# Tuning an antibody against a DUF3240 protein

The surface this antibody covers on its target, a DUF3240 domain-containing protein from Pseudomonadota, runs along a helix and into the loop that follows. The helix displays acidic side chains beside a small hydrophobic patch, while the loop is rich in proline and largely nonpolar.

Target sequence: MDRDLCKLTLVYPVATEDRIIDFLLDEEPPLPGFVSWRAEGHGGSFEGCSAREKVRGRIERGMLVMVLGRARLETLLADLRNKCAIPHLAYWIEPVERFGTYA

Starting antibody Fv: VH: EVQLVQSGAEVKKPGESLRISCKGSGYIFSISPISWVRQMPGKGLEWMGRIHPSTSKQNYSPSFQGHVTLSADKSISTAYLQWSSLKASDTAIYYCARQEFFLGFAFASWGQGTLVTVSS VL: DIQMTQSPSSLSASVGDRVTITCRASQSIGDYLNWYQQKPGKAPKLLIYAADKLASGVPSRFSGRLSGTDFTLTISSLQPEDFATYYCQQTAKRPYTFGQGTKVEIK

Predicted starting complex, target first:
Amino acid sequence: MDRDLCKLTLVYPVATEDRIIDFLLDEEPPLPGFVSWRAEGHGGSFEGCSAREKVRGRIERGMLVMVLGRARLETLLADLRNKCAIPHLAYWIEPVERFGTYA
Amino acid sequence: EVQLVQSGAEVKKPGESLRISCKGSGYIFSISPISWVRQMPGKGLEWMGRIHPSTSKQNYSPSFQGHVTLSADKSISTAYLQWSSLKASDTAIYYCARQEFFLGFAFASWGQGTLVTVSS
Amino acid sequence: DIQMTQSPSSLSASVGDRVTITCRASQSIGDYLNWYQQKPGKAPKLLIYAADKLASGVPSRFSGRLSGTDFTLTISSLQPEDFATYYCQQTAKRPYTFGQGTKVEIK
Repeated sequence: MDRDLCKLTLVYPVATEDRIIDFLLDEEPPLPGFVSWRAEGHGGSFEGCSAREKVRGRIERGMLVMVLGRARLETLLADLRNKCAIPHLAYWIEPVERFGTYA
Repeated sequence: EVQLVQSGAEVKKPGESLRISCKGSGYIFSISPISWVRQMPGKGLEWMGRIHPSTSKQNYSPSFQGHVTLSADKSISTAYLQWSSLKASDTAIYYCARQEFFLGFAFASWGQGTLVTVSS
Repeated sequence: DIQMTQSPSSLSASVGDRVTITCRASQSIGDYLNWYQQKPGKAPKLLIYAADKLASGVPSRFSGRLSGTDFTLTISSLQPEDFATYYCQQTAKRPYTFGQGTKVEIK
């Protein structure tokens, strides 16, 4: 079946990481695999960051990527909005030409 | 070479507490949910709940909510199933299983089981 | 909760027989259906995931199929090591429910 594959990237305050990962792992039906890492955010607004982050002028961010079909992506985005409610969560979507695994 | 090794058989009396363990190896423990499954003597398989070792969040089957507690210690790659007060009806074999995220959370690897006998 | 109704509860078969076990979900679960084999005194072993995909190391005589909410496990030519109890399980929605099991016995 022909699929419209997409890469979803999420960026979120590091303090919300456990809630986001728990949400993704709890999603029904299950999501495909994803990877995450820590990054340092620069620029933009410091609204919603801790007092420590505002004093230092540096924002810790979680990054997460997942490859999935567009239909599942749309339901995931709706569930993120309605069930996860993370303030300052940003995302973007990129097309994926091909996805595969070996083994 | 994924292995889940459970603690040994237990014989207990009603009202006693118990914690059994499941130690994982051969994979990154913190990123795979661990589920617990009960099998009463001569009966089928029942999902009890799971724990996300990275965050310690639990999901319980309604049948087991409030009766057991799931926990994990990432530093030693170990998940736990605990009762604060055992009942005779808790007599069963208890399995831990690693859910494989890439296989739609199928229970890809299983521990050998822990027999818990509760009798007065 | 999604109920998984498995049939038959037991069957007797000879080596070489074709064996079919069915499992029905009480509501749509897509292909989030797994099959396990359990031998006496042993832990279950994953055979099939995603309704029709063989787990690593599982012989090709095992196959799965789905149609709507009806799922089947087929053993095309039963071998002596296949005498066991088989369980279906859905992982679409918690609680992750199992069928009641099908015991495959030697005739």

Numbering is sequential along each chain. Antibody residues are labelled heavy-chain or light-chain, and unlabelled residues belong to the target. Each variant is built on and compared with the template, the best design so far. Every structure and outcome here comes from a computational model, with nothing measured at the bench.

1. Heavy-chain Arg50→Tyr, heavy-chain Phe105→Tyr and light-chain Arg94→Leu make the antibody far less likely to bind, by the model. In the template, heavy-chain Arg50 forms a salt bridge with Asp26, light-chain Arg94 forms one with Glu28, and heavy-chain Phe105 rests on Pro30. The variant cannot be placed reliably, but removing positive charges that face acids is a plausible cause.

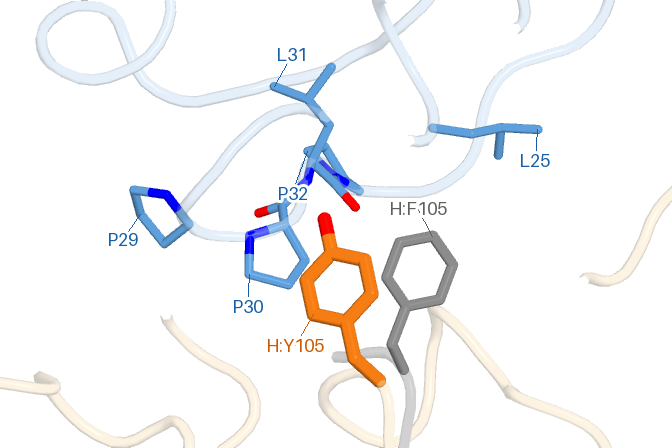
Heavy-chain Phe105→Tyr is laid onto the template's pose, with the old side chain gray, the new one orange, and target residues including Leu25 and Pro30 blue. In every panel, a dashed line is a polar contact in that particular model; some don't hold up in repeat predictions, and the text doesn't count them.

2. With heavy-chain Thr55→Asn, light-chain Lys93→Arg and light-chain Arg94→Asn, the model finds binding far less likely. Heavy-chain Thr55 normally hydrogen-bonds to Asp22, and both original light-chain residues lie against Glu28. The new contacts are uncertain, but an arginine one position along does not rescue this combination.

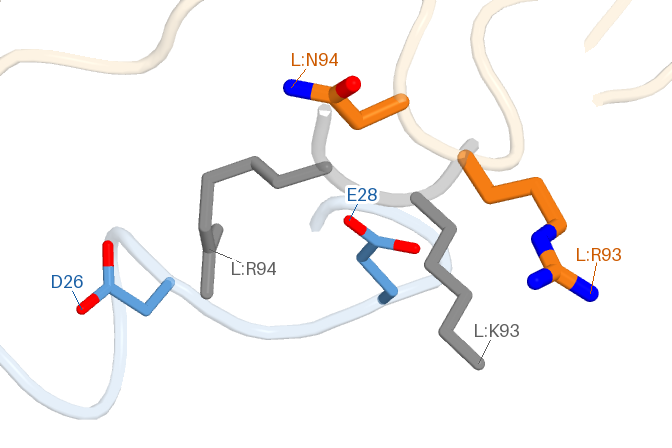
Light-chain Arg94→Asn and Lys93→Arg appear with target Asp26 and Glu28.

3. Heavy-chain His52→Tyr and heavy-chain Ser54→Lys give a variant that is more likely to bind, by the model. The histidine's hydrogen bonds to Asp22 and Asp26 disappear, while the tyrosine keeps contact with Leu25 and adds Ile21. Where the serine only grazes Ile21, the longer, positive lysine reaches Glu17 for a salt bridge. Heavy-chain Asn59 also picks up a hydrogen bond to Asp26. Both substitutions suit a helix mixing acidic and oily side chains, though their effects cannot be separated. This becomes the template.

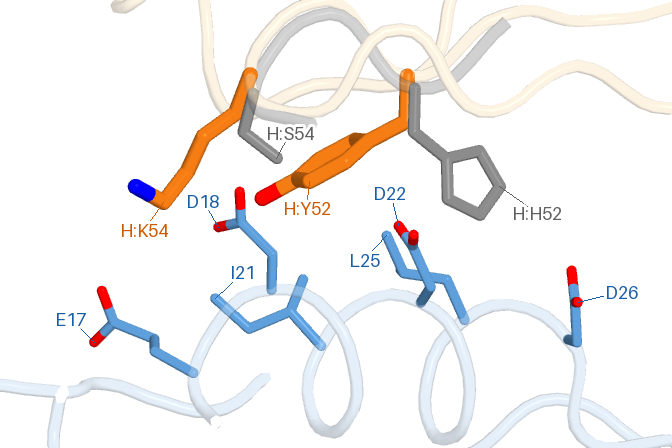
Heavy-chain His52→Tyr and Ser54→Lys are shown with target Glu17, Ile21, Asp22, Leu25 and Asp26.

4. Pairing light-chain Tyr32→Gly with light-chain Arg94→Pro makes predicted binding much less likely. The tyrosine covers Pro29 and Pro30 and hydrogen-bonds to the Pro30 backbone, while the arginine holds Glu28 through both side chain and backbone. No dependable pose emerges, but glycine has no ring to offer, and proline has neither a charge nor a backbone NH.

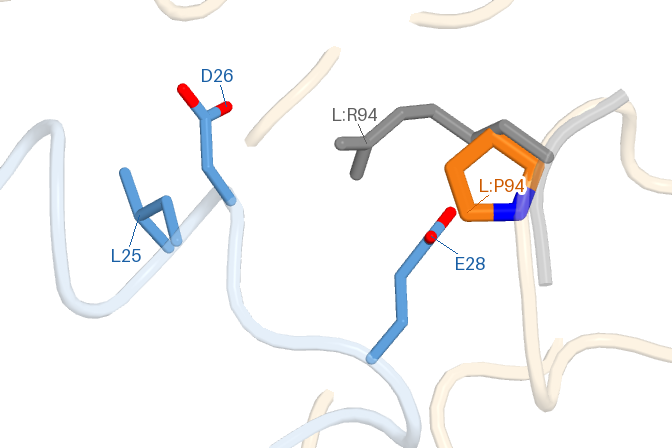
Light-chain Arg94→Pro is overlaid on the template's pose beside target Leu25, Asp26 and Glu28.

5. The heavy-chain substitutions Arg50→Lys, Thr55→Ser and Phe102→Leu lower the modelled likelihood of binding. The serine keeps the hydrogen bond to Asp22 but loses threonine's packing, and the leucine lets go of Gly33. The lysine retains neither arginine's salt bridge to Asp26 nor its hydrogen bond to the Leu25 backbone, suggesting that charge alone is insufficient. Heavy-chain Tyr52 takes over bonding to that backbone but leaves Ile21.

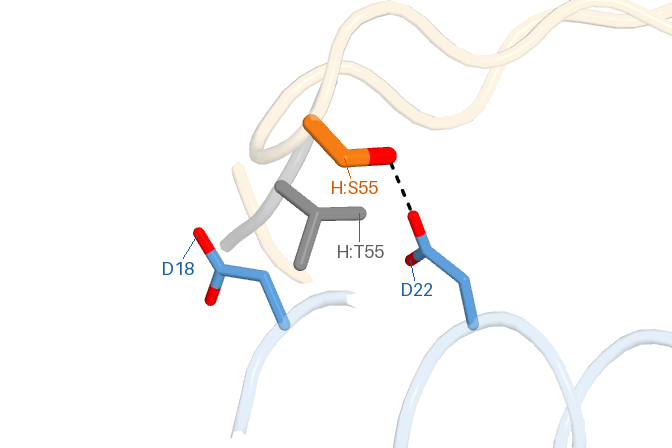
Heavy-chain Thr55→Ser is drawn with target Asp18 and Asp22.

6. Heavy-chain Phe102→Leu with heavy-chain Phe105→His leaves the antibody about as likely to bind, by the model. The leucine again loses Gly33. The histidine stays on Pro30 and exchanges packing against Leu25 for a hydrogen bond to the Leu31 backbone. These changes may cancel, or each may be small. The template stays.

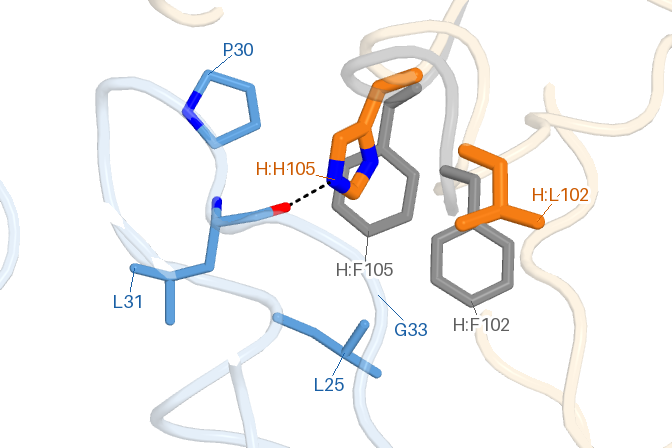
Heavy-chain Phe105→His and Phe102→Leu appear with target Leu25, Pro30, Leu31 and Gly33.

7. A variant carrying heavy-chain Tyr52→Ile, light-chain Tyr32→Trp and light-chain Arg94→Gly is predicted to be far less likely to bind. It alters the partners of Ile21 and Leu25, of Pro29 and Pro30, and of Glu28 all at once. Glycine cannot supply the salt bridge, but without a trustworthy structure the loss cannot be apportioned.

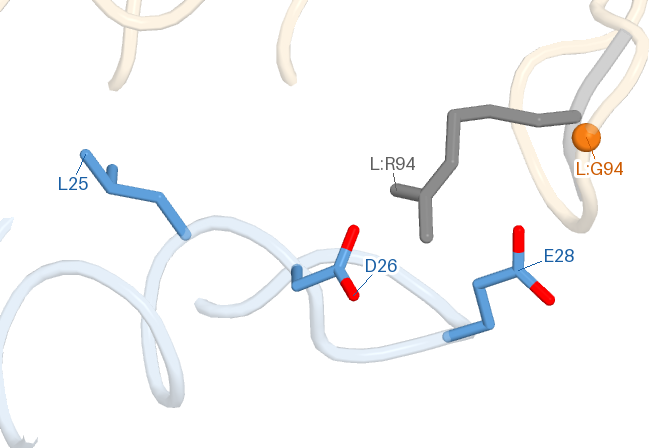
Light-chain Arg94→Gly is shown with target Leu25, Asp26 and Glu28.

8. After the heavy-chain substitutions Arg50→Phe, Tyr52→Thr and Phe105→Val, binding is less likely in the model. The phenylalanine cannot form the Asp26 salt bridge, the threonine keeps Leu25 but misses Ile21, and the valine keeps Pro30 but misses Leu25. Light-chain Tyr32 also loses its hydrogen bond. Fresh packing elsewhere, against Leu25, Phe34 and Phe99, apparently fails to compensate.

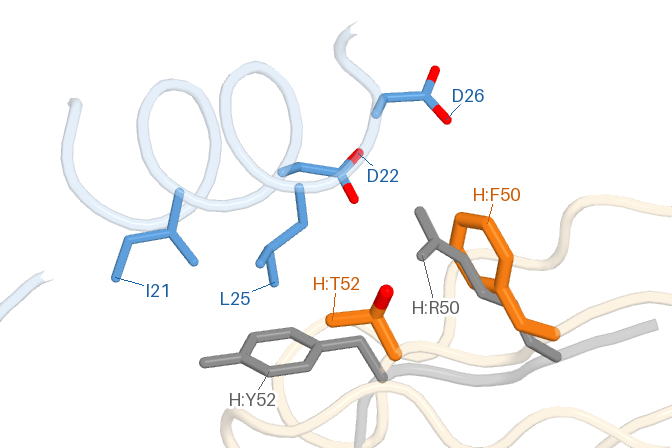
Heavy-chain Tyr52→Thr and Arg50→Phe are drawn with target Ile21, Asp22, Leu25 and Asp26.

9. Heavy-chain Gly104→Leu and light-chain Arg94→Ala sharply reduce the predicted likelihood of binding. The glycine only brushes Pro30, whereas the leucine reaches Pro32, although neighbouring heavy-chain Phe105 slips off Leu25. The alanine preserves the backbone hydrogen bond to Glu28 but loses the salt bridge, the packing and the bond to Asp26. This points toward the arginine side chain, though the leucine may share the blame.

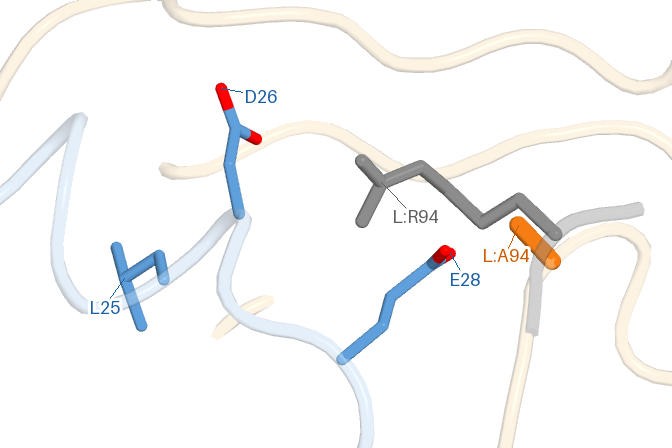
Light-chain Arg94→Ala appears with target Leu25, Asp26 and Glu28.

10. Combining heavy-chain Arg50→Leu and light-chain Tyr32→Gly leaves the antibody far less likely to bind, by the model. Its placement is uncertain, but the side chains that pair with Asp26 and cover Pro29 and Pro30 are gone. Light-chain Arg94 remains, so it seems unable to sustain the interface without them.

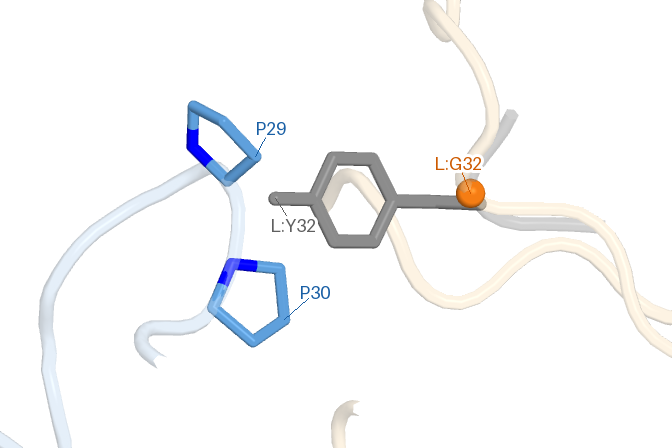
Light-chain Tyr32→Gly is shown with target Pro29 and Pro30.

11. With heavy-chain Phe101→Leu and heavy-chain Phe102→Trp, both in CDR-H3, the model judges binding more likely. The first phenylalanine only skims the target loop in the current template, whereas leucine settles against Leu25, Gly33 and Phe34. The second rests on Gly33 alone, and tryptophan's broader ring extends this to Phe34 and Val35. Together they appear to fit this nonpolar stretch more closely, and both enter the template.

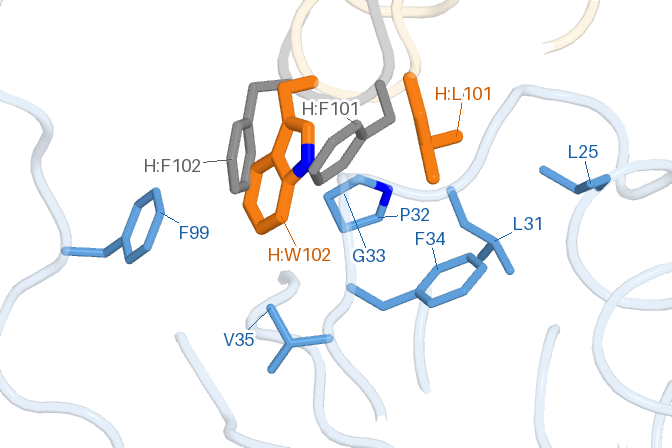
Heavy-chain Phe101→Leu and Phe102→Trp appear with target Leu25, Gly33, Phe34, Val35 and Phe99.

12. Heavy-chain Arg50→Lys plus heavy-chain Phe105→Trp makes binding less likely, by the model. The tryptophan keeps Leu25 and Pro30 and adds a hydrogen bond to the Leu31 backbone, but heavy-chain Leu101 loses Leu25. As in variant 5, lysine misses arginine's bonds to Leu25 and Asp26, perhaps because it lacks the reach and spread of a guanidinium group.

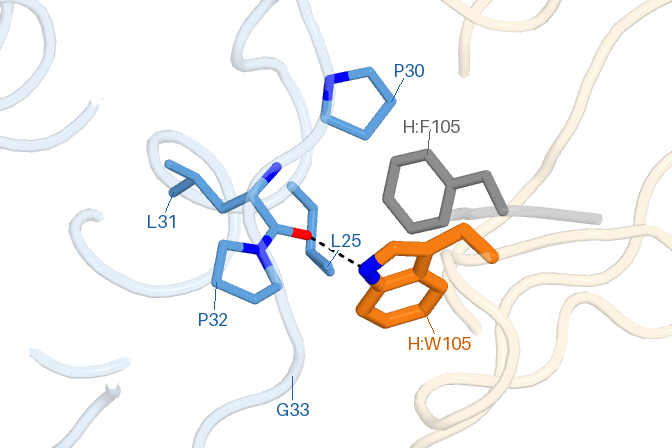
Heavy-chain Phe105→Trp is drawn with target Leu25, Pro30 and Leu31.

13. Heavy-chain Lys57→His, light-chain Gly30→Glu and light-chain Ala92→Tyr raise the predicted likelihood of binding. The histidine stays against Asp22 and replaces lysine's salt bridge to Asp26 with packing and a hydrogen bond. The tyrosine lies against Pro29, which alanine hardly reaches, and aromatic rings generally pair well with proline. The glutamate, replacing a glycine with no lasting contact, just grazes Pro29. No substitution can be credited alone, and all three join the template.

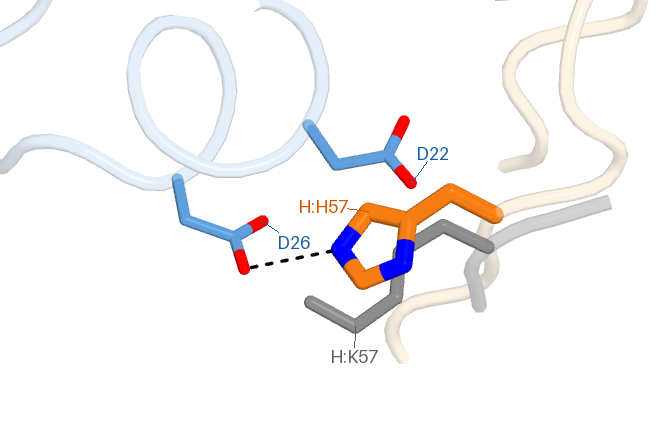
Heavy-chain Lys57→His is shown with target Asp22 and Asp26.

14. For heavy-chain Pro33→Trp, heavy-chain His57→Arg and light-chain Tyr92→Trp, the model rates binding less likely. The heavy-chain tryptophan presses on Leu25, which proline scarcely meets, the arginine forms a salt bridge with Asp26, and the light-chain tryptophan keeps Pro29. Meanwhile, heavy-chain Arg50 loses its own bridge to Asp26, heavy-chain Tyr52 loses Ile21, and heavy-chain Phe105 loses Leu25. The larger newcomers may be displacing useful contacts.

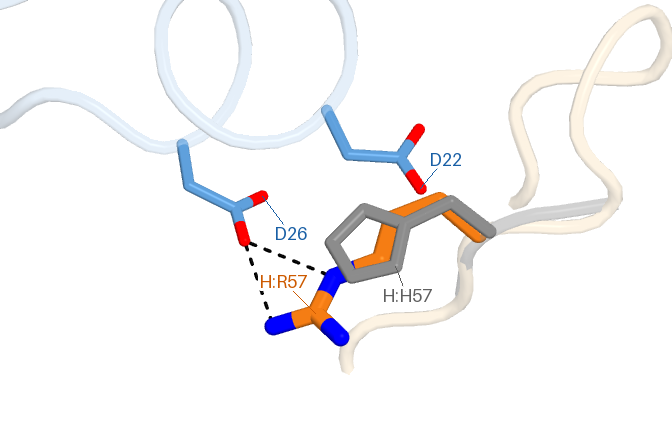
Heavy-chain His57→Arg appears with target Asp22 and Asp26.

15. The heavy-chain substitutions Pro33→Tyr, Gly104→Ala and Phe105→Ser yield a variant less likely to bind, by the model. The tyrosine gains packing on Leu25, while the serine gives it up and keeps only Pro30. The alanine finds no consistent partner, and heavy-chain Leu101 loses Phe34. A ring in place of the proline again accompanies losses nearby, though the smaller serine could also explain the decline.

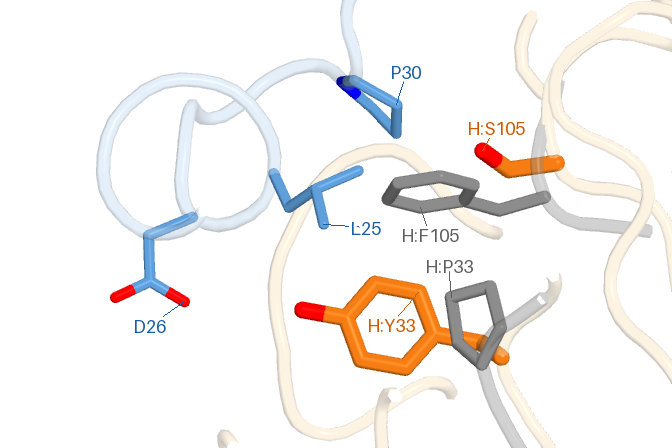
Heavy-chain Phe105→Ser and Pro33→Tyr are drawn with target Leu25, Asp26 and Pro30.

The best design overall is variant 13, which the model finds far more likely to bind than the starting antibody. It carries the heavy-chain substitutions His52→Tyr, Ser54→Lys, Lys57→His, Phe101→Leu and Phe102→Trp, and the light-chain substitutions Gly30→Glu and Ala92→Tyr.

Final sequence: VH: EVQLVQSGAEVKKPGESLRISCKGSGYIFSISPISWVRQMPGKGLEWMGRIYPKTSHQNYSPSFQGHVTLSADKSISTAYLQWSSLKASDTAIYYCARQELWLGFAFASWGQGTLVTVSS VL: DIQMTQSPSSLSASVGDRVTITCRASQSIEDYLNWYQQKPGKAPKLLIYAADKLASGVPSRFSGRLSGTDFTLTISSLQPEDFATYYCQQTYKRPYTFGQGTKVEIK

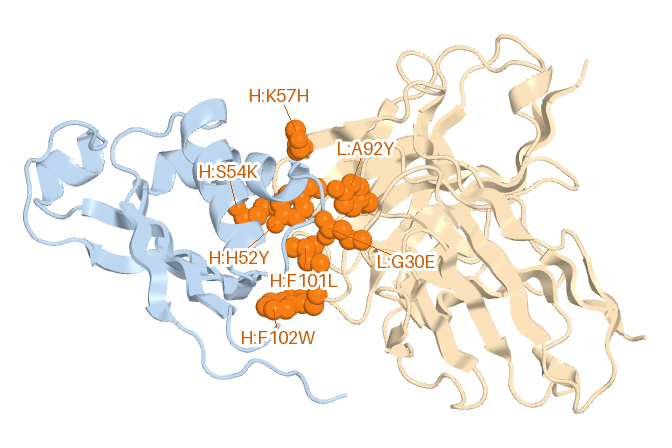
The final complex shows the target in pale blue and the antibody in pale orange, with side chains that differ from the start as orange spheres.

Against this target's acids, the predictions favor well-placed arginines: light-chain Arg94 at Glu28 and heavy-chain Arg50 at Asp26. Along the helix, the favored design adds a positive heavy-chain Lys54 beside Glu17 and Asp18, with hydrogen bonds from heavy-chain Thr55, His57 and Asn59 to Asp22 or Asp26.

On the nonpolar surface, they favor aromatic heavy-chain Tyr52 over Ile21 and Leu25, light-chain Tyr32 and Tyr92 against the loop's prolines, and the hydrophobic pair of heavy-chain Leu101 and Trp102 around Gly33 and Phe34. Heavy-chain Phe105 spans Leu25 and Pro30, with histidine tolerated there in one combination.

The predictions argue against replacing either arginine or light-chain Tyr32, and against bulky rings at heavy-chain Pro33. Each caution is inferred from substitutions made in groups, but together they suggest checking what a new contact displaces before counting it as a gain.